User: A tyrosine lies among leucines and charged side chains at this largely helical site on a response regulator transcription factor from Cycloclasticus.

The target sequence is: MASTMIDALVIDTTDQITSLLLGDNACIQTIDDEVKALNVIDNAASVVVLLHYNVRKEQTEEYVKLIVNTNAKSKVVVIADKLDEETVLACLLAGAQGYQSLSGLKQYSNKLLAAMNAGEAWITRRMTATLLETLRAHK

The starting minibinder, 84 residues long, is: SEELERRLEEYFRELAERYPGVEEVDRLLGRVLIRMLIRKGKSEEEIKEALERFLEEAERAREELEDEEDIINALFRIYLRIVD

A model of the two together, with the target as the first chain:
């Protein structure tokens, strides 16, 4: 296995994410300020971003767009206790690569970070089907 | 191009001096706006106009809003409207 550590940025005002990350494969930075986070992203070569939904709540999709605009090599996964499918879809269309509930985060943290770093999607098969259906409806 | 981006960053830096209340978030959003509009193929003059519009709208937001979180929200939305 490569010894290179994944660069990960946790954006979280609730202090719920970092303690759930095992961190075996990642260098983790945690920021609770949305503007400072964008500055870190602006200066990063490549970064996996774990964004807690409660940072921006209803404005999360807008903030995902800002992250991706700031650095196109950002790999954003949205983290929340529970989100409905419509909200997850909106975040994906805004540029997020995935969604993970807090309840499963500890179990999957290493796999999640590796998948995000590799540019892979982290979404359920059901959400994949919904996303494909949405894209076809627009063409 | 790298030269176009550098010229626009200089232009923005000088332009921003004319606007009260410009902070780190405004400078960040201006840099991101430059890069995104170059990527979208906008002309130098179109980008200068977008930067001027951004600073004018940011100034108005700061005049109308008191809470820092509301100002930041407004700045993000101004950026998104202009880059779109």
């Amino acid at each position: 296995m490569a010894s290179t550590m994944i660069d990960a940025l946790v954006i979280d005002t609730t202090d719920q994410i970092t303690s759930l990350l095992l961190g075996d494969n990642a260098c983790i930075q945690t920021i609770d300020d949305e503007v400072k986070a964008l500055n870190v992203i602006d200066n990063a070569a490549s970064v996996v971003v774990l964004l807690h939904y409660n940072v921006r709540k209803e404005q999360t999709e807008e903030y995902v767009k800002l992250i991706v605009n700031t650095n196109a090599k950002s790999k954003v996964v949205v983290i929340a206790d529970k989100l409905d499918e419509e909200t997850v879809l909106a975040c994906l269309l805004a540029g997020a690569q995935g969604y993970q509930s807090l309840s499963g985060l500890k179990q999957y943290s290493n796999k999640l970070l590796a998948a995000m770093n590799a540019g892979e999607a982290w979404i359920t098969r059901r959400m994949t089907a919904t996303l494909l259906e949405t894209l076809r409806a627009h063409k | 191009s790298e030269e176009l981006e550098r010229r626009l960053e200089e232009y923005f830096r000088e332009l921003a001096e004319r606007y009260p209340g410009v902070e780190e978030v405004d400078r960040l959003l201006g840099r991101v706006l430059i890069r995104m509009l170059i990527r979208k193929g906008k002309s130098e003059e179109e980008i200068k106009e977008a930067l001027e519009r951004f600073l004018e709208e940011a100034e108005r937001a700061r005049e109308e809003l008191e809470d820092e979180e509301d100002i930041i929200n407004a700045l993000f939305r101004i950026y998104l409207r202009i880059v779109d």

How do they meet?

Model: The binder lays helices 2 and 4 across the surface around that tyrosine, the target's Tyr63. All structures and binding effects here are computed, and only experiments could confirm them. Each swap changes the binder and is compared with the working design, the best so far, initially the starting sequence.

User: What does Glu69Gln do, in helix 4?

Model: It makes a much poorer predicted binder, with no reliable placement on the target. The binder's Glu69 has no lasting contact across the interface, so contacts don't explain the cost of removing its charge.

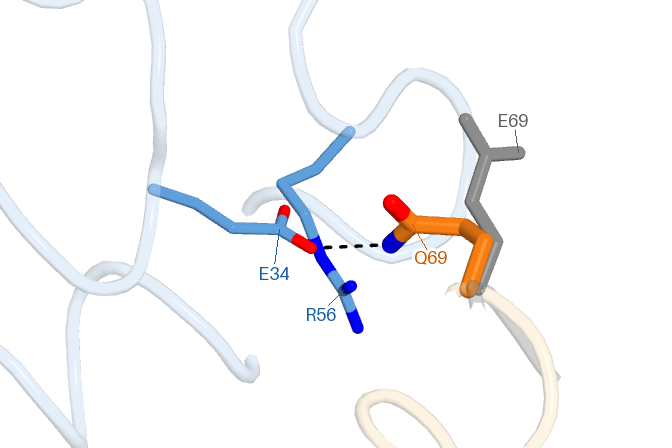
Glu69Gln is shown with target Glu34 and Arg56, the old side chain in gray, the new in orange and target residues in blue. Each close-up shows one of several predicted models, with close polar atoms joined by dashes; some don't hold up in repeat predictions, and the text doesn't count them.

User: And Phe76Tyr, in the same helix?

Model: The design is a comparable predicted binder. Phe76 nestles among the target's Glu34, Leu38, Arg56, Tyr63 and Leu66. Tyrosine keeps those contacts and hydrogen-bonds to Glu34, apparently with no net benefit, so phenylalanine stays.

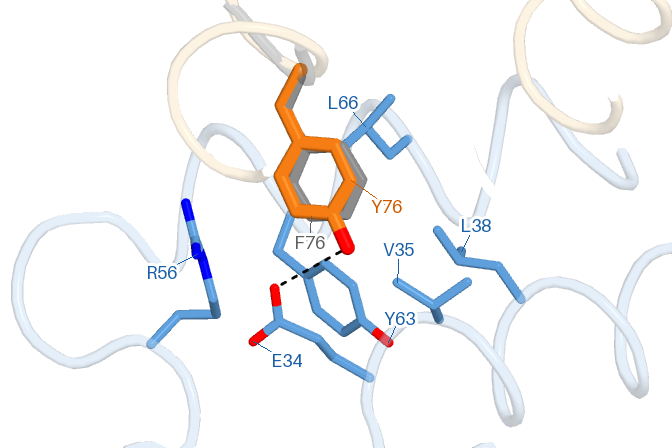
Phe76Tyr is shown with target Glu34, Leu38, Arg56, Tyr63 and Leu66.

User: How about Val83Tyr, near the binder's C-terminus?

Model: That is a far poorer predicted binder. Both side chains only graze the target's Asn69, and the binder's Tyr79 stops packing against that residue. The added bulk may disturb a neighbor while offering nothing itself.

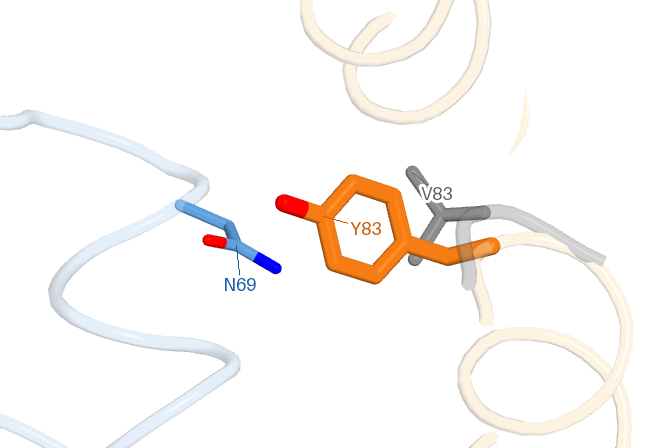
Val83Tyr is shown with target Asn69.

User: What happens with Phe76Leu?

Model: A much poorer predicted binder results, and its position on the target is uncertain. Leucine is hydrophobic too, but it probably cannot cover the patch around target Leu38, Tyr63 and Leu66 as a broad, flat ring does.

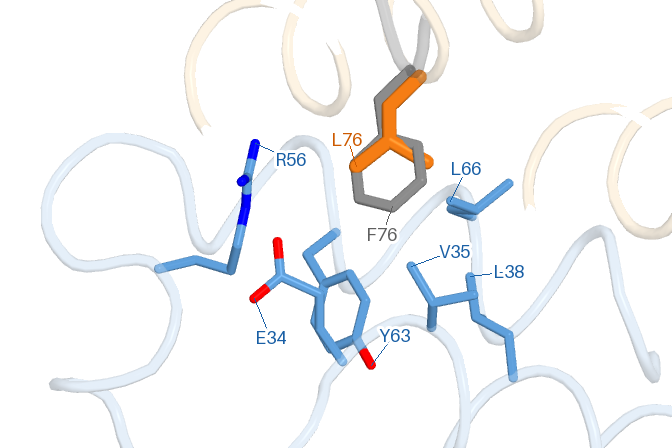
Phe76Leu is shown with target Leu38, Tyr63 and Leu66.

User: In helix 2, what about Glu24Tyr?

Model: It gives a markedly poorer predicted binder. Like glutamate, tyrosine touches and hydrogen-bonds to target Asn39, and it also reaches Val35. However, binder Val32 loses target Asn69, and binder Arg35 loses its hydrogen bond to the target's Thr70 backbone. The ring may shift how the helix sits.

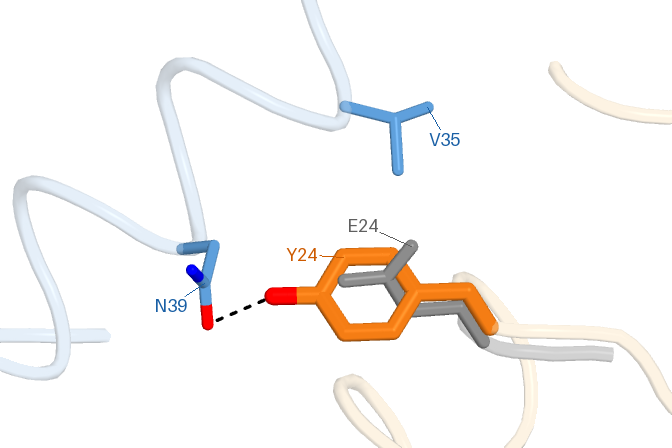
Glu24Tyr is shown with target Val35 and Asn39.

User: And Arg35Leu, further along that helix?

Model: This design is a far poorer predicted binder and finds no dependable binding arrangement. Arg35 forms a salt bridge with target Asp42 as well as that bond to Thr70. A leucine side chain can make neither, which likely explains the drop.

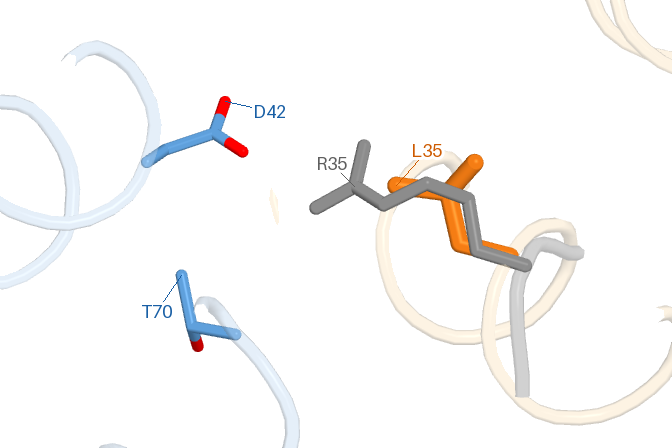
Arg35Leu is shown with target Asp42 and Thr70.

User: What about Arg31Leu, a turn earlier?

Model: It too is a much poorer predicted binder, without a trustworthy placement. Arg31 also pairs with target Asp42, and the result suggests that one arginine cannot cover for the other.

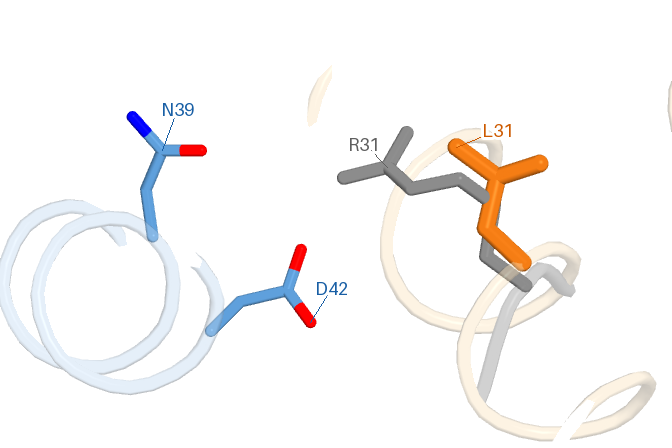
Arg31Leu is shown with target Asn39 and Asp42.

User: How does Phe76Met fare?

Model: Methionine makes a substantially poorer predicted binder. It retains target Tyr63 and Leu66 but lets go of Glu34, Leu38 and Arg56. Binder Leu29 now touches target Leu66, and binder Arg31 hydrogen-bonds to target Asn39, without making up the loss. Together with the leucine and tyrosine results, this points to a need for an aromatic ring.

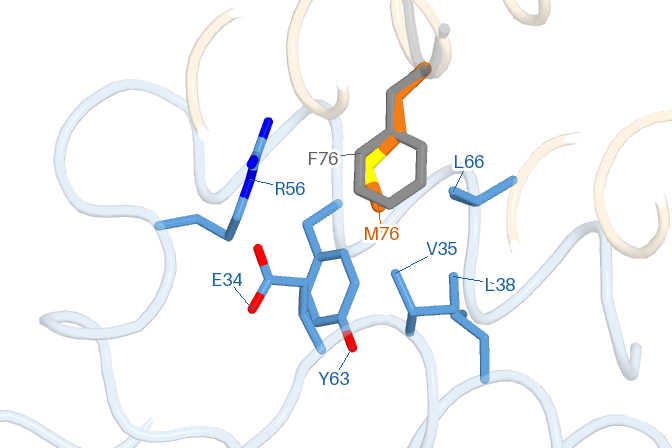
Phe76Met is shown with target Glu34, Leu38, Arg56, Tyr63 and Leu66.

User: What does Arg31Phe give?

Model: A far poorer predicted binder. The salt bridge to target Asp42 disappears, the ring finds no stable partner, and binder Arg35 loses its bond to target Thr70. Neither hydrophobic replacement seems able to stand in for the charge.

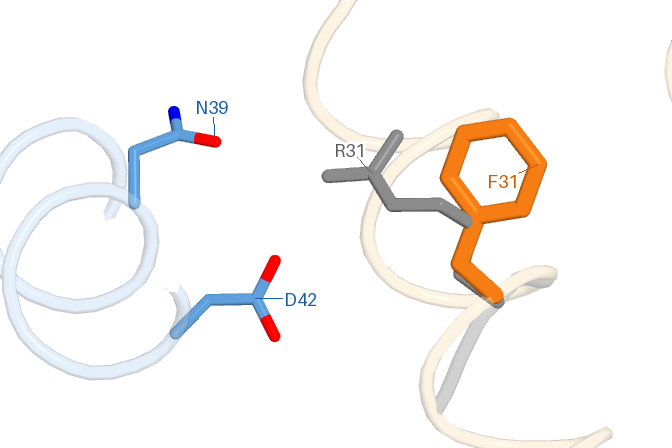
Arg31Phe is shown with target Asn39 and Asp42.

User: And next door, Val32Phe?

Model: The outcome is a much poorer predicted binder. Valine rests against target Asn69 and Thr70, whereas phenylalanine leaves Asn69 and reaches Leu38 and Asp42. Binder Asn73 gains a hydrogen bond to target Gln59, but binder Leu28 loses target Asp42, and the hydrogen bonds from binder Arg35 and Tyr79 vanish. The ring is probably too bulky here.

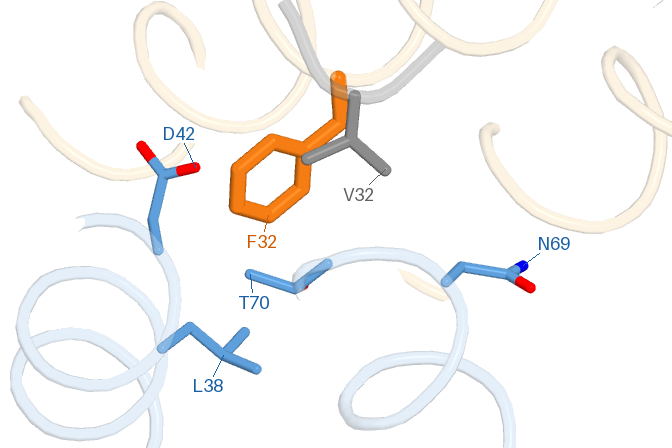
Val32Phe is shown with target Leu38, Asp42, Asn69 and Thr70.

User: What comes of Met36Ala, also in helix 2?

Model: It is a considerably poorer predicted binder. Methionine lies against target Asn69, which alanine hardly reaches. Binder Val32 also loses that residue, and binder Arg35 and Tyr79 again lose their hydrogen bonds. A long side chain here may brace the whole cluster.

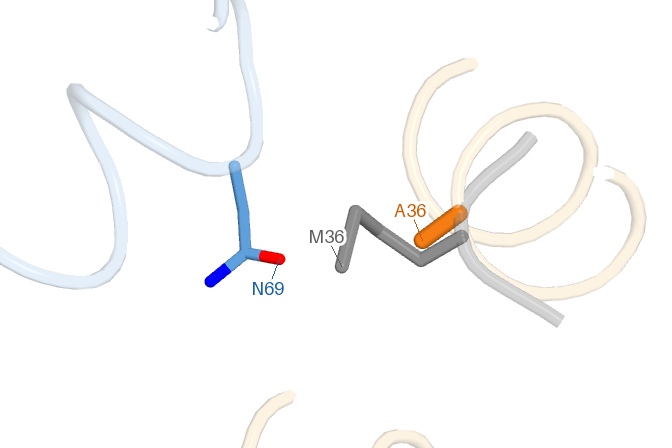
Met36Ala is shown with target Asn69.

User: How about Leu28His, on the same face?

Model: Histidine yields a far poorer predicted binder, with no convincing fit to the target. Leu28 sits against target Leu38 and Asp42, and a polar ring plausibly suits the greasy Leu38 less well.

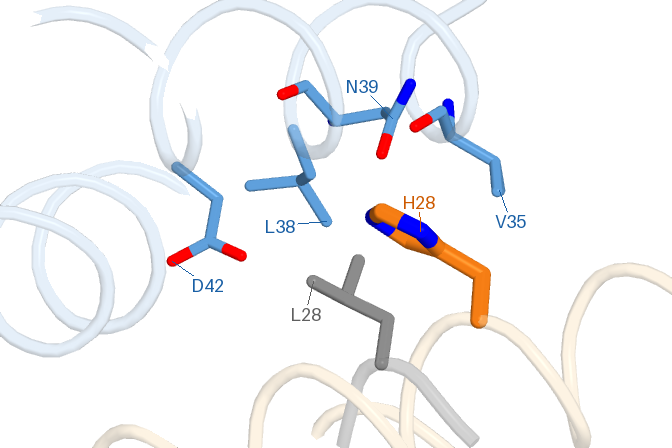
Leu28His is shown with target Val35, Leu38, Asn39 and Asp42.

User: Back in helix 4, what does Leu80Tyr do?

Model: It makes a poorer predicted binder. Leucine touches target Glu62, while tyrosine adds Lys65 and hydrogen-bonds to the backbone of Glu62 and Leu66. Binder Leu29 and Arg31 gain contacts with target Leu66 and Asn39, respectively, but binder Tyr79 no longer leans on target Asn69. Accommodating the hydroxyl may cost more than its bonds return.

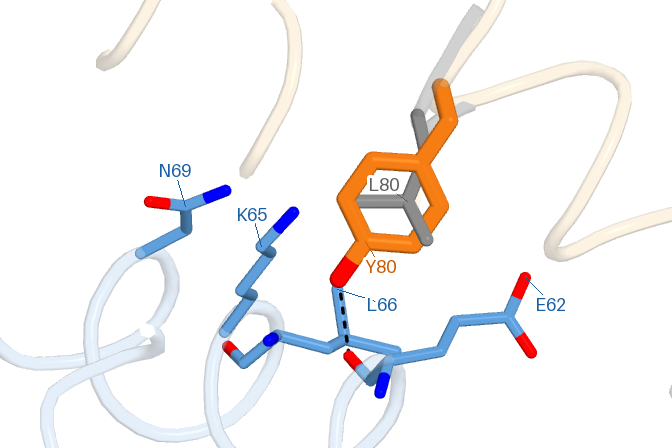
Leu80Tyr is shown with target Glu62, Lys65, Leu66 and Asn69.

User: And Asn73Asp, in that helix too?

Model: This is a better predicted binder, and it becomes the working design. Asparagine's hydrogen bond to target Arg56 turns into a salt bridge with almost no change in side-chain shape. The new charge is also near target Glu34, but the attraction seems to outweigh that repulsion.

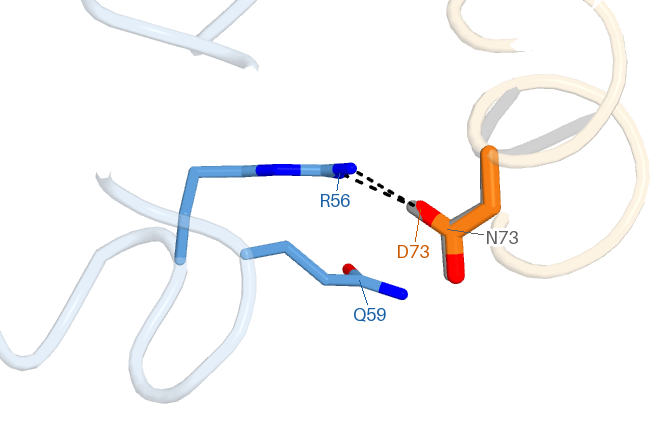
Asn73Asp is shown with target Arg56 and Gln59.

User: With Asp73 in place, what about Leu80Phe?

Model: A better predicted binder emerges, so the working design now carries both swaps. Leucine here touches target Glu62 and Lys65, and phenylalanine extends to Leu66. Binder Leu28 and Arg31 pick up target Asn39, and binder Leu29 meets target Leu66, though binder Phe76 loses target Glu34. A ring without a hydroxyl seems to suit this spot, although tyrosine was assessed only alongside Asn73.

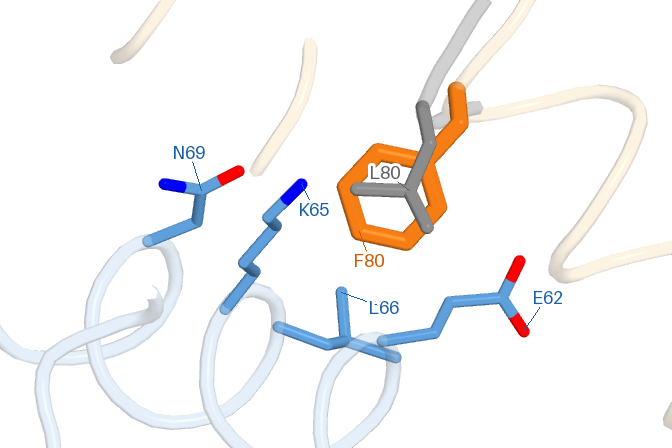
Leu80Phe is shown with target Glu62, Lys65, Leu66 and Asn69.

User: How does Arg35Lys compare?

Model: It is about as good a predicted binder, and Arg35 stays. Lysine keeps both the salt bridge to target Asp42 and the bond to the Thr70 backbone. Given the leucine result, a long, positive side chain appears to be what matters.

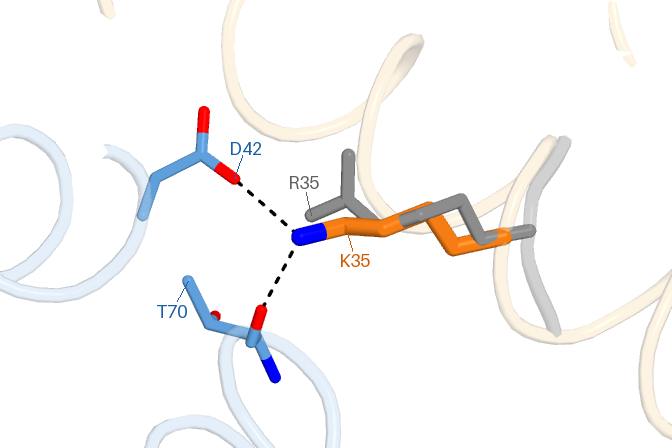
Arg35Lys is shown with target Asp42 and Thr70.

User: And Met36Gln?

Model: Glutamine gives a similar predicted binder, so Met36 remains. It still lies against target Asn69 and adds a hydrogen bond to that residue's backbone. Set beside alanine, this suggests that reach counts for more than polarity.

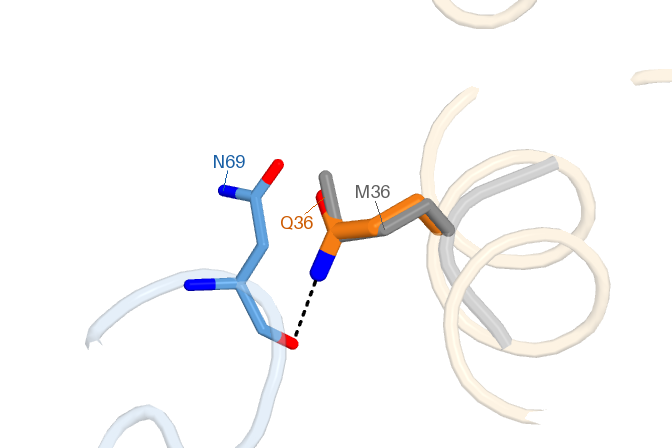
Met36Gln is shown with target Asn69.

User: Which design is best overall, and what does this target want?

Model: The one carrying Asn73Asp and Leu80Phe is a better predicted binder than the start, with a confidently modelled interface.

Its sequence is: SEELERRLEEYFRELAERYPGVEEVDRLLGRVLIRMLIRKGKSEEEIKEALERFLEEAERAREELEDEEDIIDALFRIYFRIVD

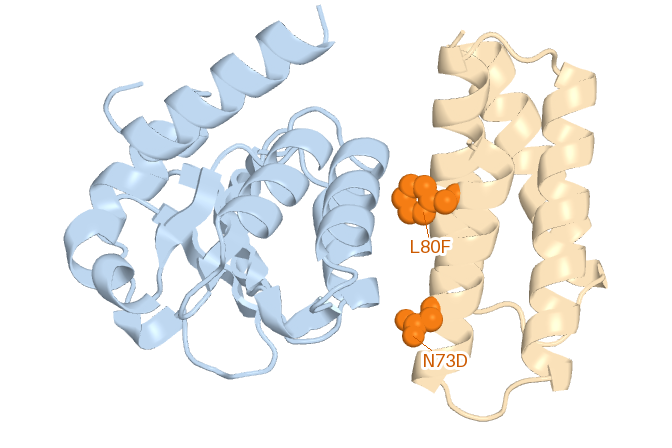
The final complex shows the target in pale blue and the binder in pale orange, with orange spheres for side chains that differ from the start.

In binder helix 4, the predictions favor an aromatic ring at 76 over target Leu38, Tyr63 and Leu66, phenylalanine at 80 beside it, and aspartate at 73 facing target Arg56. In helix 2, they favor positive charges toward target Asp42, with arginine at 31 and arginine or lysine at 35. They also favor leucine at 28 against target Leu38, a compact valine at 32, and methionine or glutamine at 36 to reach target Asn69.

They disfavor adding rings at binder positions 24, 28, 32 and 83, tyrosine at 80, hydrophobic replacements for the positive charges, and loss of the ring at 76. Shortening Met36 and neutralizing Glu69 are also costly. Extra hydrogen bonds alone bring no predicted gain, and several poorer designs disturb the contacts around target Asn69 and Thr70, so those look worth preserving.